A glutamate on one of this target's helices sits in the thick of the binding site, where the starting nanobody meets it with both a leucine's hydrocarbon side chain and a serine's hydrogen bond. The target is a YdhG-like domain-containing protein from Micromonosporaceae. Every structure here, like every gain or loss, is computed rather than measured.

Target: MKGIAVNNDVTEYINKTQPWQIDVCEKLRAMIGETVPGVEERLQYGKPHYLKNGHYAAVIAVAKSKVSFMVFNATDIPEVKGFLRSMGNGERKTVDITEGQDVDYGQLASFLSKTTAAL

Starting nanobody: QVQLQESGGGLVQPGGSLRLSCAASGFTFSIVLESWVRQAPGEGREWVSFIFQDDGKKYYADSVKGRFTIARDNVKNTLYLLMDSLKSDDTAVYYCAKFVIRSAKHYSLYWGQGTQVTVSS

A model of the two together, with the target as the first chain:
Amino acid sequence: MKGIAVNNDVTEYINKTQPWQIDVCEKLRAMIGETVPGVEERLQYGKPHYLKNGHYAAVIAVAKSKVSFMVFNATDIPEVKGFLRSMGNGERKTVDITEGQDVDYGQLASFLSKTTAAL
Amino acid sequence: QVQLQESGGGLVQPGGSLRLSCAASGFTFSIVLESWVRQAPGEGREWVSFIFQDDGKKYYADSVKGRFTIARDNVKNTLYLLMDSLKSDDTAVYYCAKFVIRSAKHYSLYWGQGTQVTVSS
Repeated sequence: MKGIAVNNDVTEYINKTQPWQIDVCEKLRAMIGETVPGVEERLQYGKPHYLKNGHYAAVIAVAKSKVSFMVFNATDIPEVKGFLRSMGNGERKTVDITEGQDVDYGQLASFLSKTTAAL
Repeated sequence: QVQLQESGGGLVQPGGSLRLSCAASGFTFSIVLESWVRQAPGEGREWVSFIFQDDGKKYYADSVKGRFTIARDNVKNTLYLLMDSLKSDDTAVYYCAKFVIRSAKHYSLYWGQGTQVTVSS
């Protein structure tokens, strides 16, 4: 039995980034696939987008000095100063990951599980 | 061909313990992440725990922290889930899964067939 269908355009996007960013993106990709069975992966607006049942769930965005992981439908997920910041009116939350940072992928999986449960 | 087979499930009373195993064969590719996922009757799948191959760091869902332990035996190519202090809410089919890199552009998520854990008084 197989889960997520890996998107070649997303793989290409990841492979063009710095080595530390590739590692983070691959771990995020793996975590998303485990957390949201049947999730669809697309490259949209120049960055990886993740959808459950046609609804946006998450985005990975790579910048020069960071990797950002954004979660949709996140109104009820509280901000954490220095870690998890709000976007819009709080309906989206973003983690900015920098080189050398010890990322709590389990916490991110828990956020994603909550925000995708009703999708 | 790649195969994952879970075992170790069964019927147990609340407060009891079980040790689940996931034997893997046919893996000749790089593993990124290994995990346990469960599905209770009438519910969606819920991640339980995962471990990254490269650094061995372990992660747990809030519902199982302090009660469950994920472990890997690389010699036997076996993934374990040690479950302690079991509750009725832990009743589910438990699946192991592995996210792998097959080539530079090909990634796959493999699932086992599942093992039933039933916690009842």

Residues are numbered sequentially along each chain, without an antibody scheme. That glutamate is the target's Glu34, and the binder's first loop, CDR1, rests on it and on Ala30. CDR2 covers the target's Lys27, Met31 and Tyr105, while CDR3 reaches its Val6, Glu26 and Arg29. Each mutant is made from the best design so far, the baseline, and compared with it.

What does Y107H do in CDR3? It is predicted to be very harmful. The binder's Tyr107 lies against the target's Val6, Glu26 and Arg29 and hydrogen-bonds to Glu26. With histidine there is no reliable bound structure to inspect, but a shorter ring may be unable to span the same surface. Tyrosine stays.

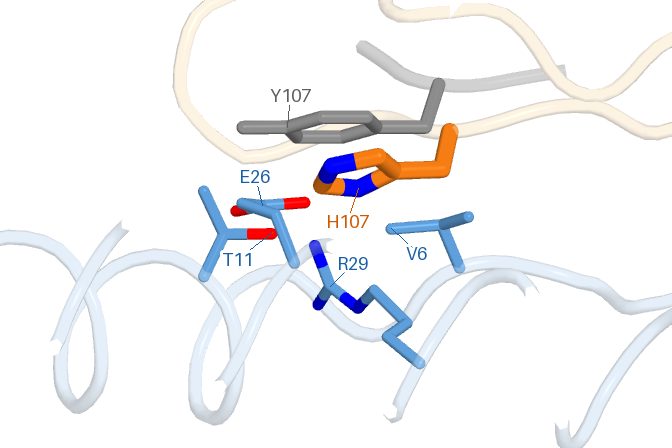
Y107H laid onto the baseline pose, with the old side chain in gray, the new one in orange, and the target's Val6, Thr11, Glu26 and Arg29 in blue. Only one of the repeated predictions is pictured each time, with dashes for its possible hydrogen bonds; some don't hold up in repeat predictions, and the text doesn't count them.

How does F50M fare in CDR2? It ranks higher and becomes the baseline. The binder's Phe50 touches the target's Met31, Tyr105, Gly106 and Ala109, whereas methionine keeps only Met31. Elsewhere, though, the binder's Leu33 now reaches target Met31, and its Ser35 and Ala97 gain a backbone hydrogen bond and a packing contact, respectively, with target Glu34. Trading a rigid ring for a flexible chain may let the neighbors settle closer to the helix.

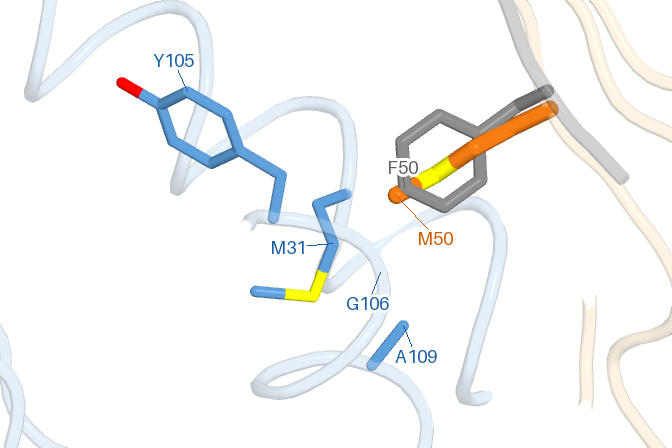
F50M beside the target's Met31, Tyr105, Gly106 and Ala109.

What about K98L, at the start of CDR3? This mutant is predicted to bind far worse and is dropped. The binder's Lys98 only grazes target Glu34, yet the leucine version has no dependable placement on the target. So slight a contact does not explain the result.

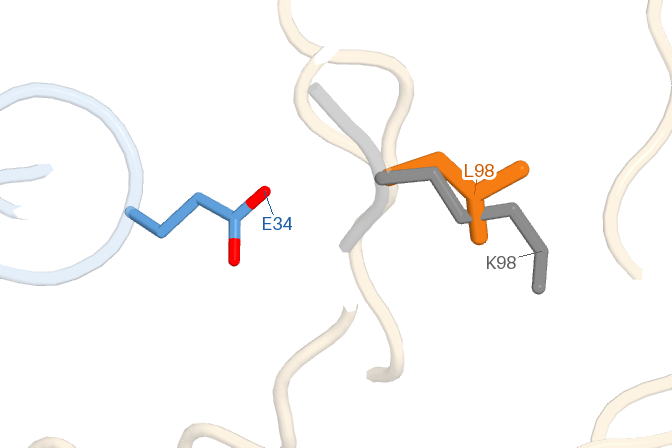
K98L overlaid on the baseline pose, near the target's Glu34.

What happens when L33M in CDR1 comes with K57R in CDR2? The pair ranks far lower, with no trustworthy model of the complex. In the baseline, Leu33 nestles against the target's Ala30, Met31 and Glu34, and Lys57 forms a salt bridge with target Asp102. Both mutations preserve chemical character while changing shape, so fit may be the problem, though this mutant cannot say at which site.

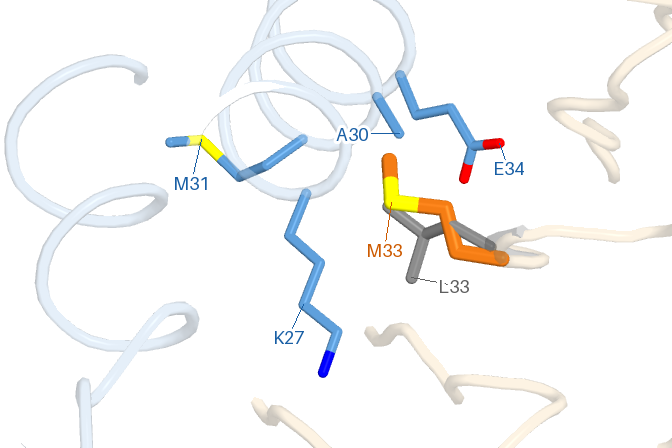
L33M on the baseline pose, among the target's Lys27, Ala30, Met31 and Glu34.

And F99Y with Y107K, both in CDR3? Together they are predicted to be severely damaging. The binder's Phe99 touches the target's Val6, Arg29, Ala30 and Glu34, while its Tyr107 now pairs backbone to backbone with target Val6 and leans on Glu26. Lysine might seem a natural partner for that glutamate, but no convincing complex emerges. Losing the ring at 107 could be responsible, although the two mutations are not separated.

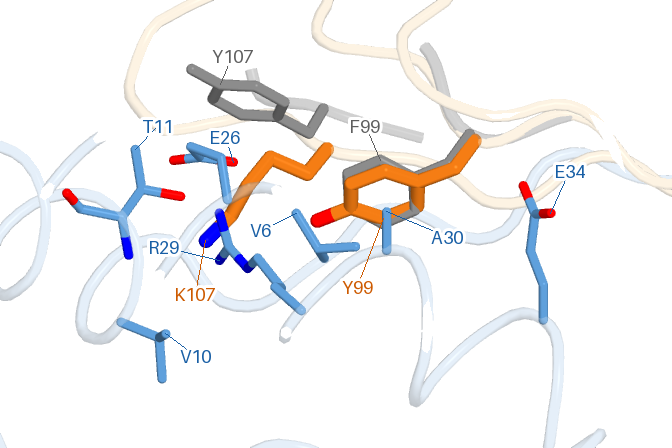
F99Y and Y107K overlaid near the target's Val6, Glu26, Arg29, Ala30 and Glu34.

How does F99Y do alongside E34M in CDR1? The mutant ranks far below the baseline, and its position on the target is uncertain. The binder's own Glu34 hardly touches the target's Glu34, whereas Phe99 both rests against that target residue and makes a backbone hydrogen bond to it. Either the added hydroxyl or a disturbance within the nanobody could be at fault.

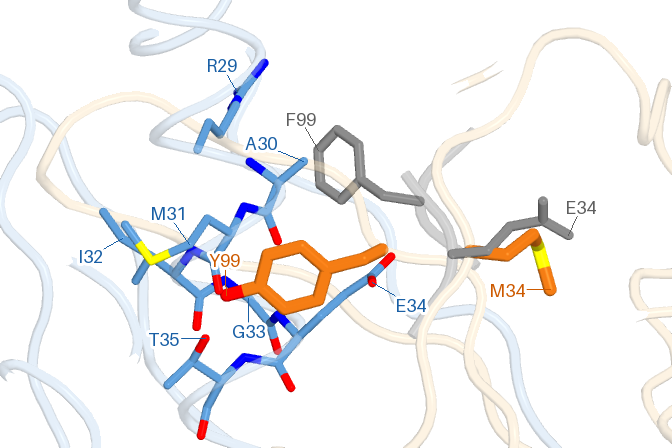
F99Y and E34M on the baseline pose, along the target's Arg29 to Thr35.

What comes of F52Y in CDR2 plus L109I in CDR3? Predicted binding is far worse, with no credible docking. The binder's Phe52 sits against the target's Lys27 and Tyr105, and its Leu109 against target Gly33 and Glu34. An extra hydroxyl and a shifted branch are small changes, which suggests that at least one site is sensitive to shape or polarity.

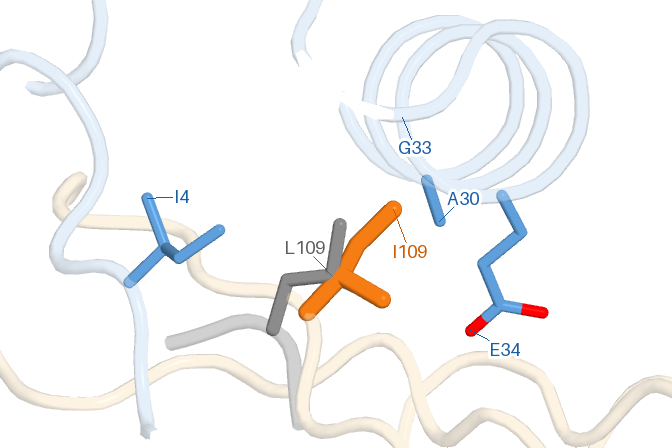
L109I overlaid near the target's Ile4, Ala30, Gly33 and Glu34.

Where do D54E in CDR2 and F99Q in CDR3 leave the design? It ranks far lower and has no well-defined bound arrangement. The binder's Asp54 forms a salt bridge with target Lys27 but also lies near the like charge of Asp23, a balance that a longer acid could upset. Glutamine, meanwhile, removes the ring that covers the target's Val6 and Ala30. Either could account for the drop.

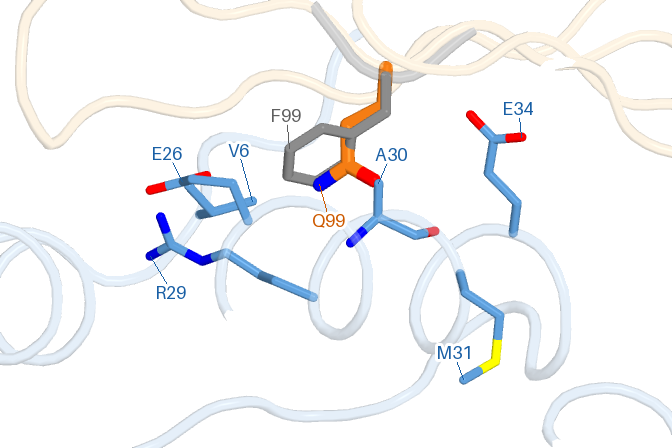
F99Q on the baseline pose, near the target's Val6, Glu26, Arg29, Ala30 and Glu34.

What if L33F is combined with F52W? The combination is predicted to be very harmful. Both binder side chains grow, one where leucine meets the target's Ala30, Met31 and Glu34, the other where phenylalanine meets its Lys27 and Tyr105. Crowding against the helix is plausible, but the modelled complex is too uncertain to show it.

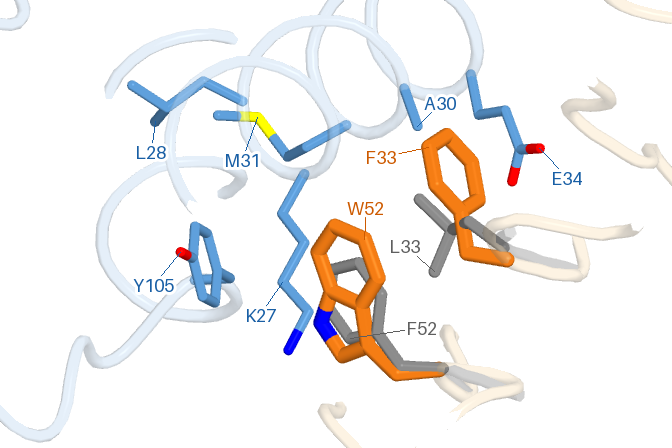
F52W and L33F overlaid by the target's Lys27, Ala30, Met31, Glu34 and Tyr105.

How does Y110Q play out at the end of CDR3? It ranks far lower, leaving no reliable pose. The binder's Tyr110 lies on target Gly3. Glycine leaves its backbone open to a flat ring, and a flexible, polar glutamine may be a poor substitute for that cover.

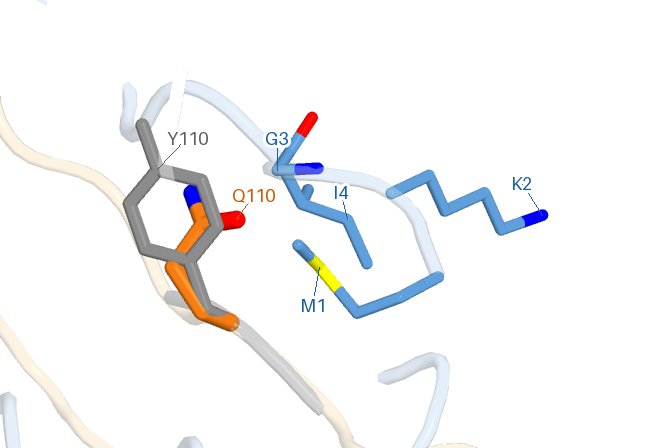
Y110Q on the baseline pose, beside the target's Met1 to Ile4.

What about L33H together with D54E? This mutant is predicted to bind far worse and cannot be placed with confidence. Histidine puts a polar ring where the binder's leucine touches the nonpolar Ala30 and Met31 of the target, and glutamate lengthens the acid near target Lys27 and Asp23. D54E has now appeared in two poor pairs, but its own effect remains unknown.

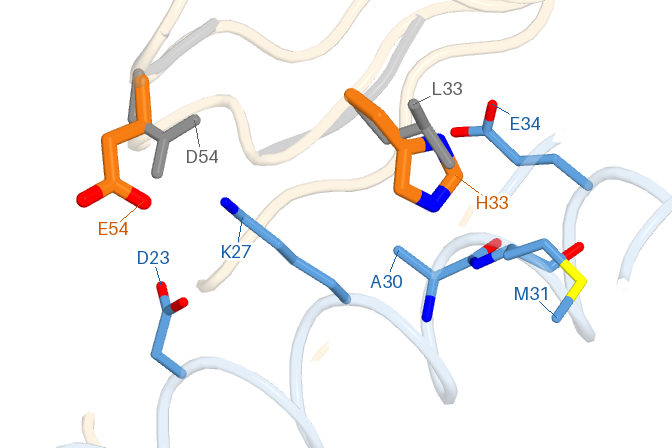
L33H and D54E overlaid near the target's Asp23, Lys27, Ala30, Met31 and Glu34.

What does L33M do by itself? On this baseline it is predicted to be severely damaging. The binder's Met33 keeps the target's Ala30 and Glu34 but loses Met31. Target Glu34 also loses its backbone hydrogen bonds with the binder's Ser35 and Phe99, and its contact with Ala97. The mutation seems to undo the closer fit that came with F50M, which is still the only change carried forward.

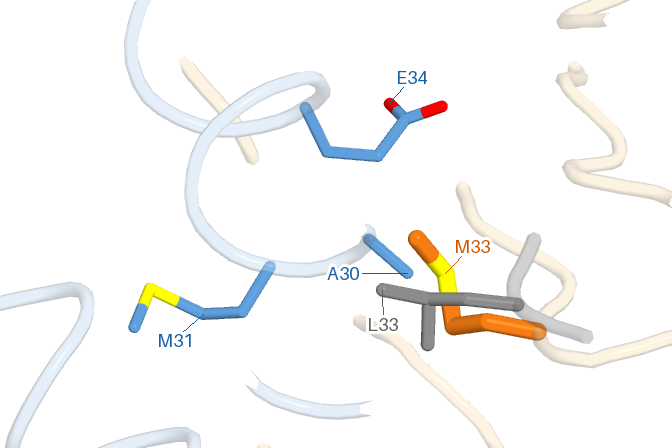
L33M beside the target's Ala30, Met31 and Glu34.

How do F99Y and L109R fare as a pair in CDR3? They are predicted to be advantageous, and both join the baseline. The binder's Tyr99 keeps the target's Val6 and Ala30, gives up Arg29 and Glu34, and gains a hydrogen bond to Glu26. Where Leu109 simply touched target Gly33 and Glu34, arginine keeps Gly33, hydrogen-bonds to the backbone of Arg29 and Ala30, and pairs its own backbone with that of Ile4.

These polar links apparently outweigh losses elsewhere: the binder's Leu33 leaves target Met31, Trp47 leaves target Gly106, and Ser35 loses its backbone bond to target Glu34. Since F99Y also appears in two far poorer mutants, its partner seems to matter, but neither mutation can take sole credit.

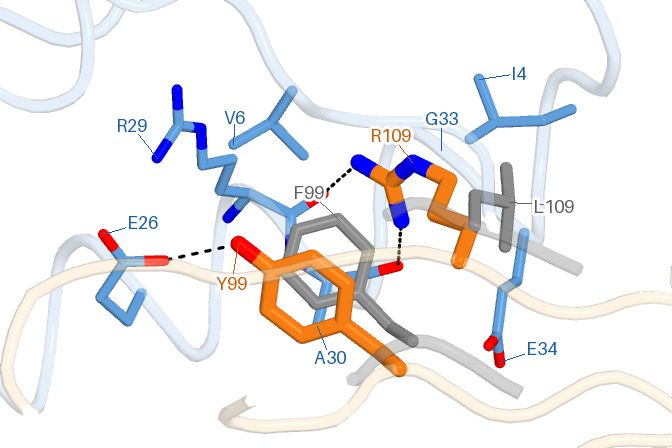
L109R and F99Y among the target's Ile4, Val6, Glu26, Arg29, Ala30 and Gly33.

What happens with L33M in CDR1 and Y59F in CDR2? The mutant is predicted to bind better and becomes the baseline. The binder's Met33 touches target Ala30 and Glu34, just as leucine does by this stage. Phe59 keeps tyrosine's contacts with target Asp104 and Gly106 and adds Tyr105. Nearby, the binder's Trp47 regains target Gly106 and Asp55 regains a salt bridge with target Lys27. Its Tyr107 also picks up target Thr11, while Trp111 lets go of target Pro37.

Why might L33M be acceptable now? Several contacts it disrupted before are already gone, so it may have less to break. Alternatively, Y59F may more than cover its cost.

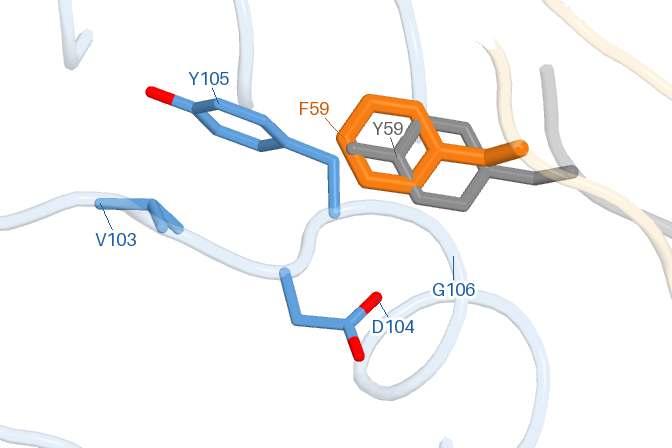
Y59F beside the target's Val103, Asp104, Tyr105 and Gly106.

And the CDR3 neighbors Y107F and S108N? They rank lower and are not kept. The binder's Phe107 still touches target Val6 but loses the backbone pairing, and trades Thr11 and Glu26 for Arg29 and Ala30. Residue 108 only brushes the target's N-terminal stretch in either form. The binder's Tyr99 loses target Val6 and its hydrogen bond to Glu26, bonding to the backbone of Gly33 instead. The loop appears to shift unfavorably, despite new contacts from the binder's Val32 and Val37.

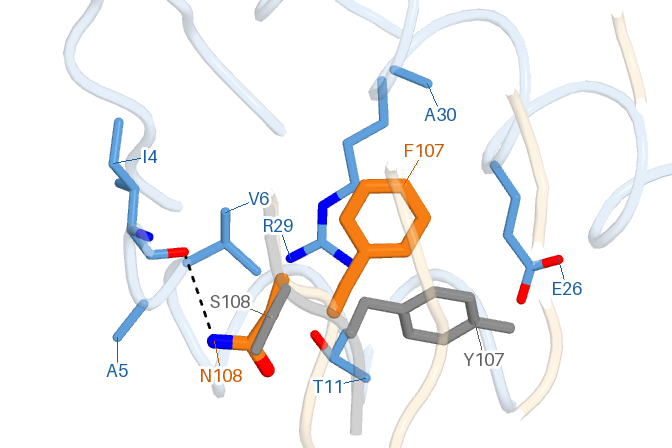
Y107F and S108N near the target's Ile4, Val6, Thr11, Glu26, Arg29 and Ala30.

What is the effect of F52E with Y99G? The pair is predicted to be very harmful, and no dependable complex results. Glutamate could in principle pair with target Lys27, but it removes the binder ring lying against that lysine and Tyr105. Glycine strips away the side chain that covers target Val6 and Ala30 and bonds to Glu26. Losing two aromatic contacts at once probably costs too much.

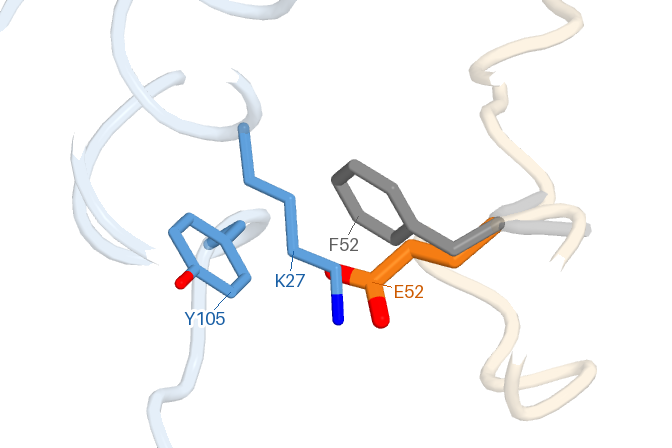
F52E on the baseline pose, by the target's Lys27 and Tyr105.

How does Y99F do with R109Y? This mutant is predicted to bind worse, so the baseline holds. The binder's Phe99 keeps target Val6 and Ala30 and adds Arg29, but cannot hydrogen-bond to Glu26, which bonds to the binder's Tyr107 instead. Tyr109 retains arginine's links to target Ile4, Arg29 and Gly33, and adds packing and bonds to the backbone of Ala30 and Gly33. The binder's Trp111 loses target Glu34. With so much gained, the contacts do not clearly explain the drop, though losing a positive charge near an acidic helix may contribute.

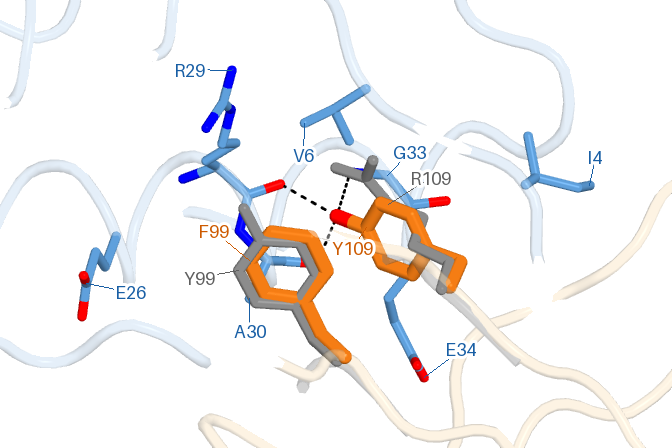
R109Y and Y99F among the target's Ile4, Val6, Glu26, Arg29, Ala30 and Gly33.

The best design overall carries L33M, F50M, Y59F, F99Y and L109R. It ranks far higher than the starting nanobody, and its interface is predicted with confidence.

Final nanobody: QVQLQESGGGLVQPGGSLRLSCAASGFTFSIVMESWVRQAPGEGREWVSMIFQDDGKKFYADSVKGRFTIARDNVKNTLYLLMDSLKSDDTAVYYCAKYVIRSAKHYSRYWGQGTQVTVSS

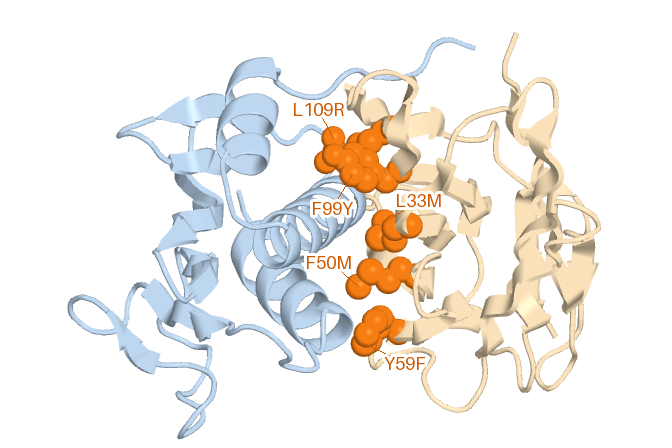
The whole final complex, with the target in pale blue, the binder in pale orange and the side chains that differ from the start as orange spheres.

So what does this target want from a binder? Along its helix from Glu26 to Glu34 and the neighboring N-terminal stretch, the predictions favor a CDR3 that combines rings with hydrogen bonds. Tyrosine at binder position 99, bonded to target Glu26, is favored together with arginine at 109, bonded to the target's backbone. Tyrosines at 107 and 110 cover target Val6 and the first few residues of the chain.

Around the target's Met31 and Tyr105, the predictions favor nonpolar binder side chains: a flexible methionine at 50, the only gain traced to a single mutation, and phenylalanines at 52 and 59. The best design also keeps salt bridges from its Asp54 and Asp55 to target Lys27, and from its Lys57 to target Asp102. Binder position 33 suits leucine or methionine depending on context, with methionine favored only alongside Y59F and the revised CDR3.

The predictions argue against histidine at binder position 107, glutamine at 110 and leucine at 98, even though Lys98 scarcely meets the target. Every mutant that replaces Phe52, puts a ring at 33 or removes the ring at 99 also ranks far lower, but those warnings come only from paired mutations.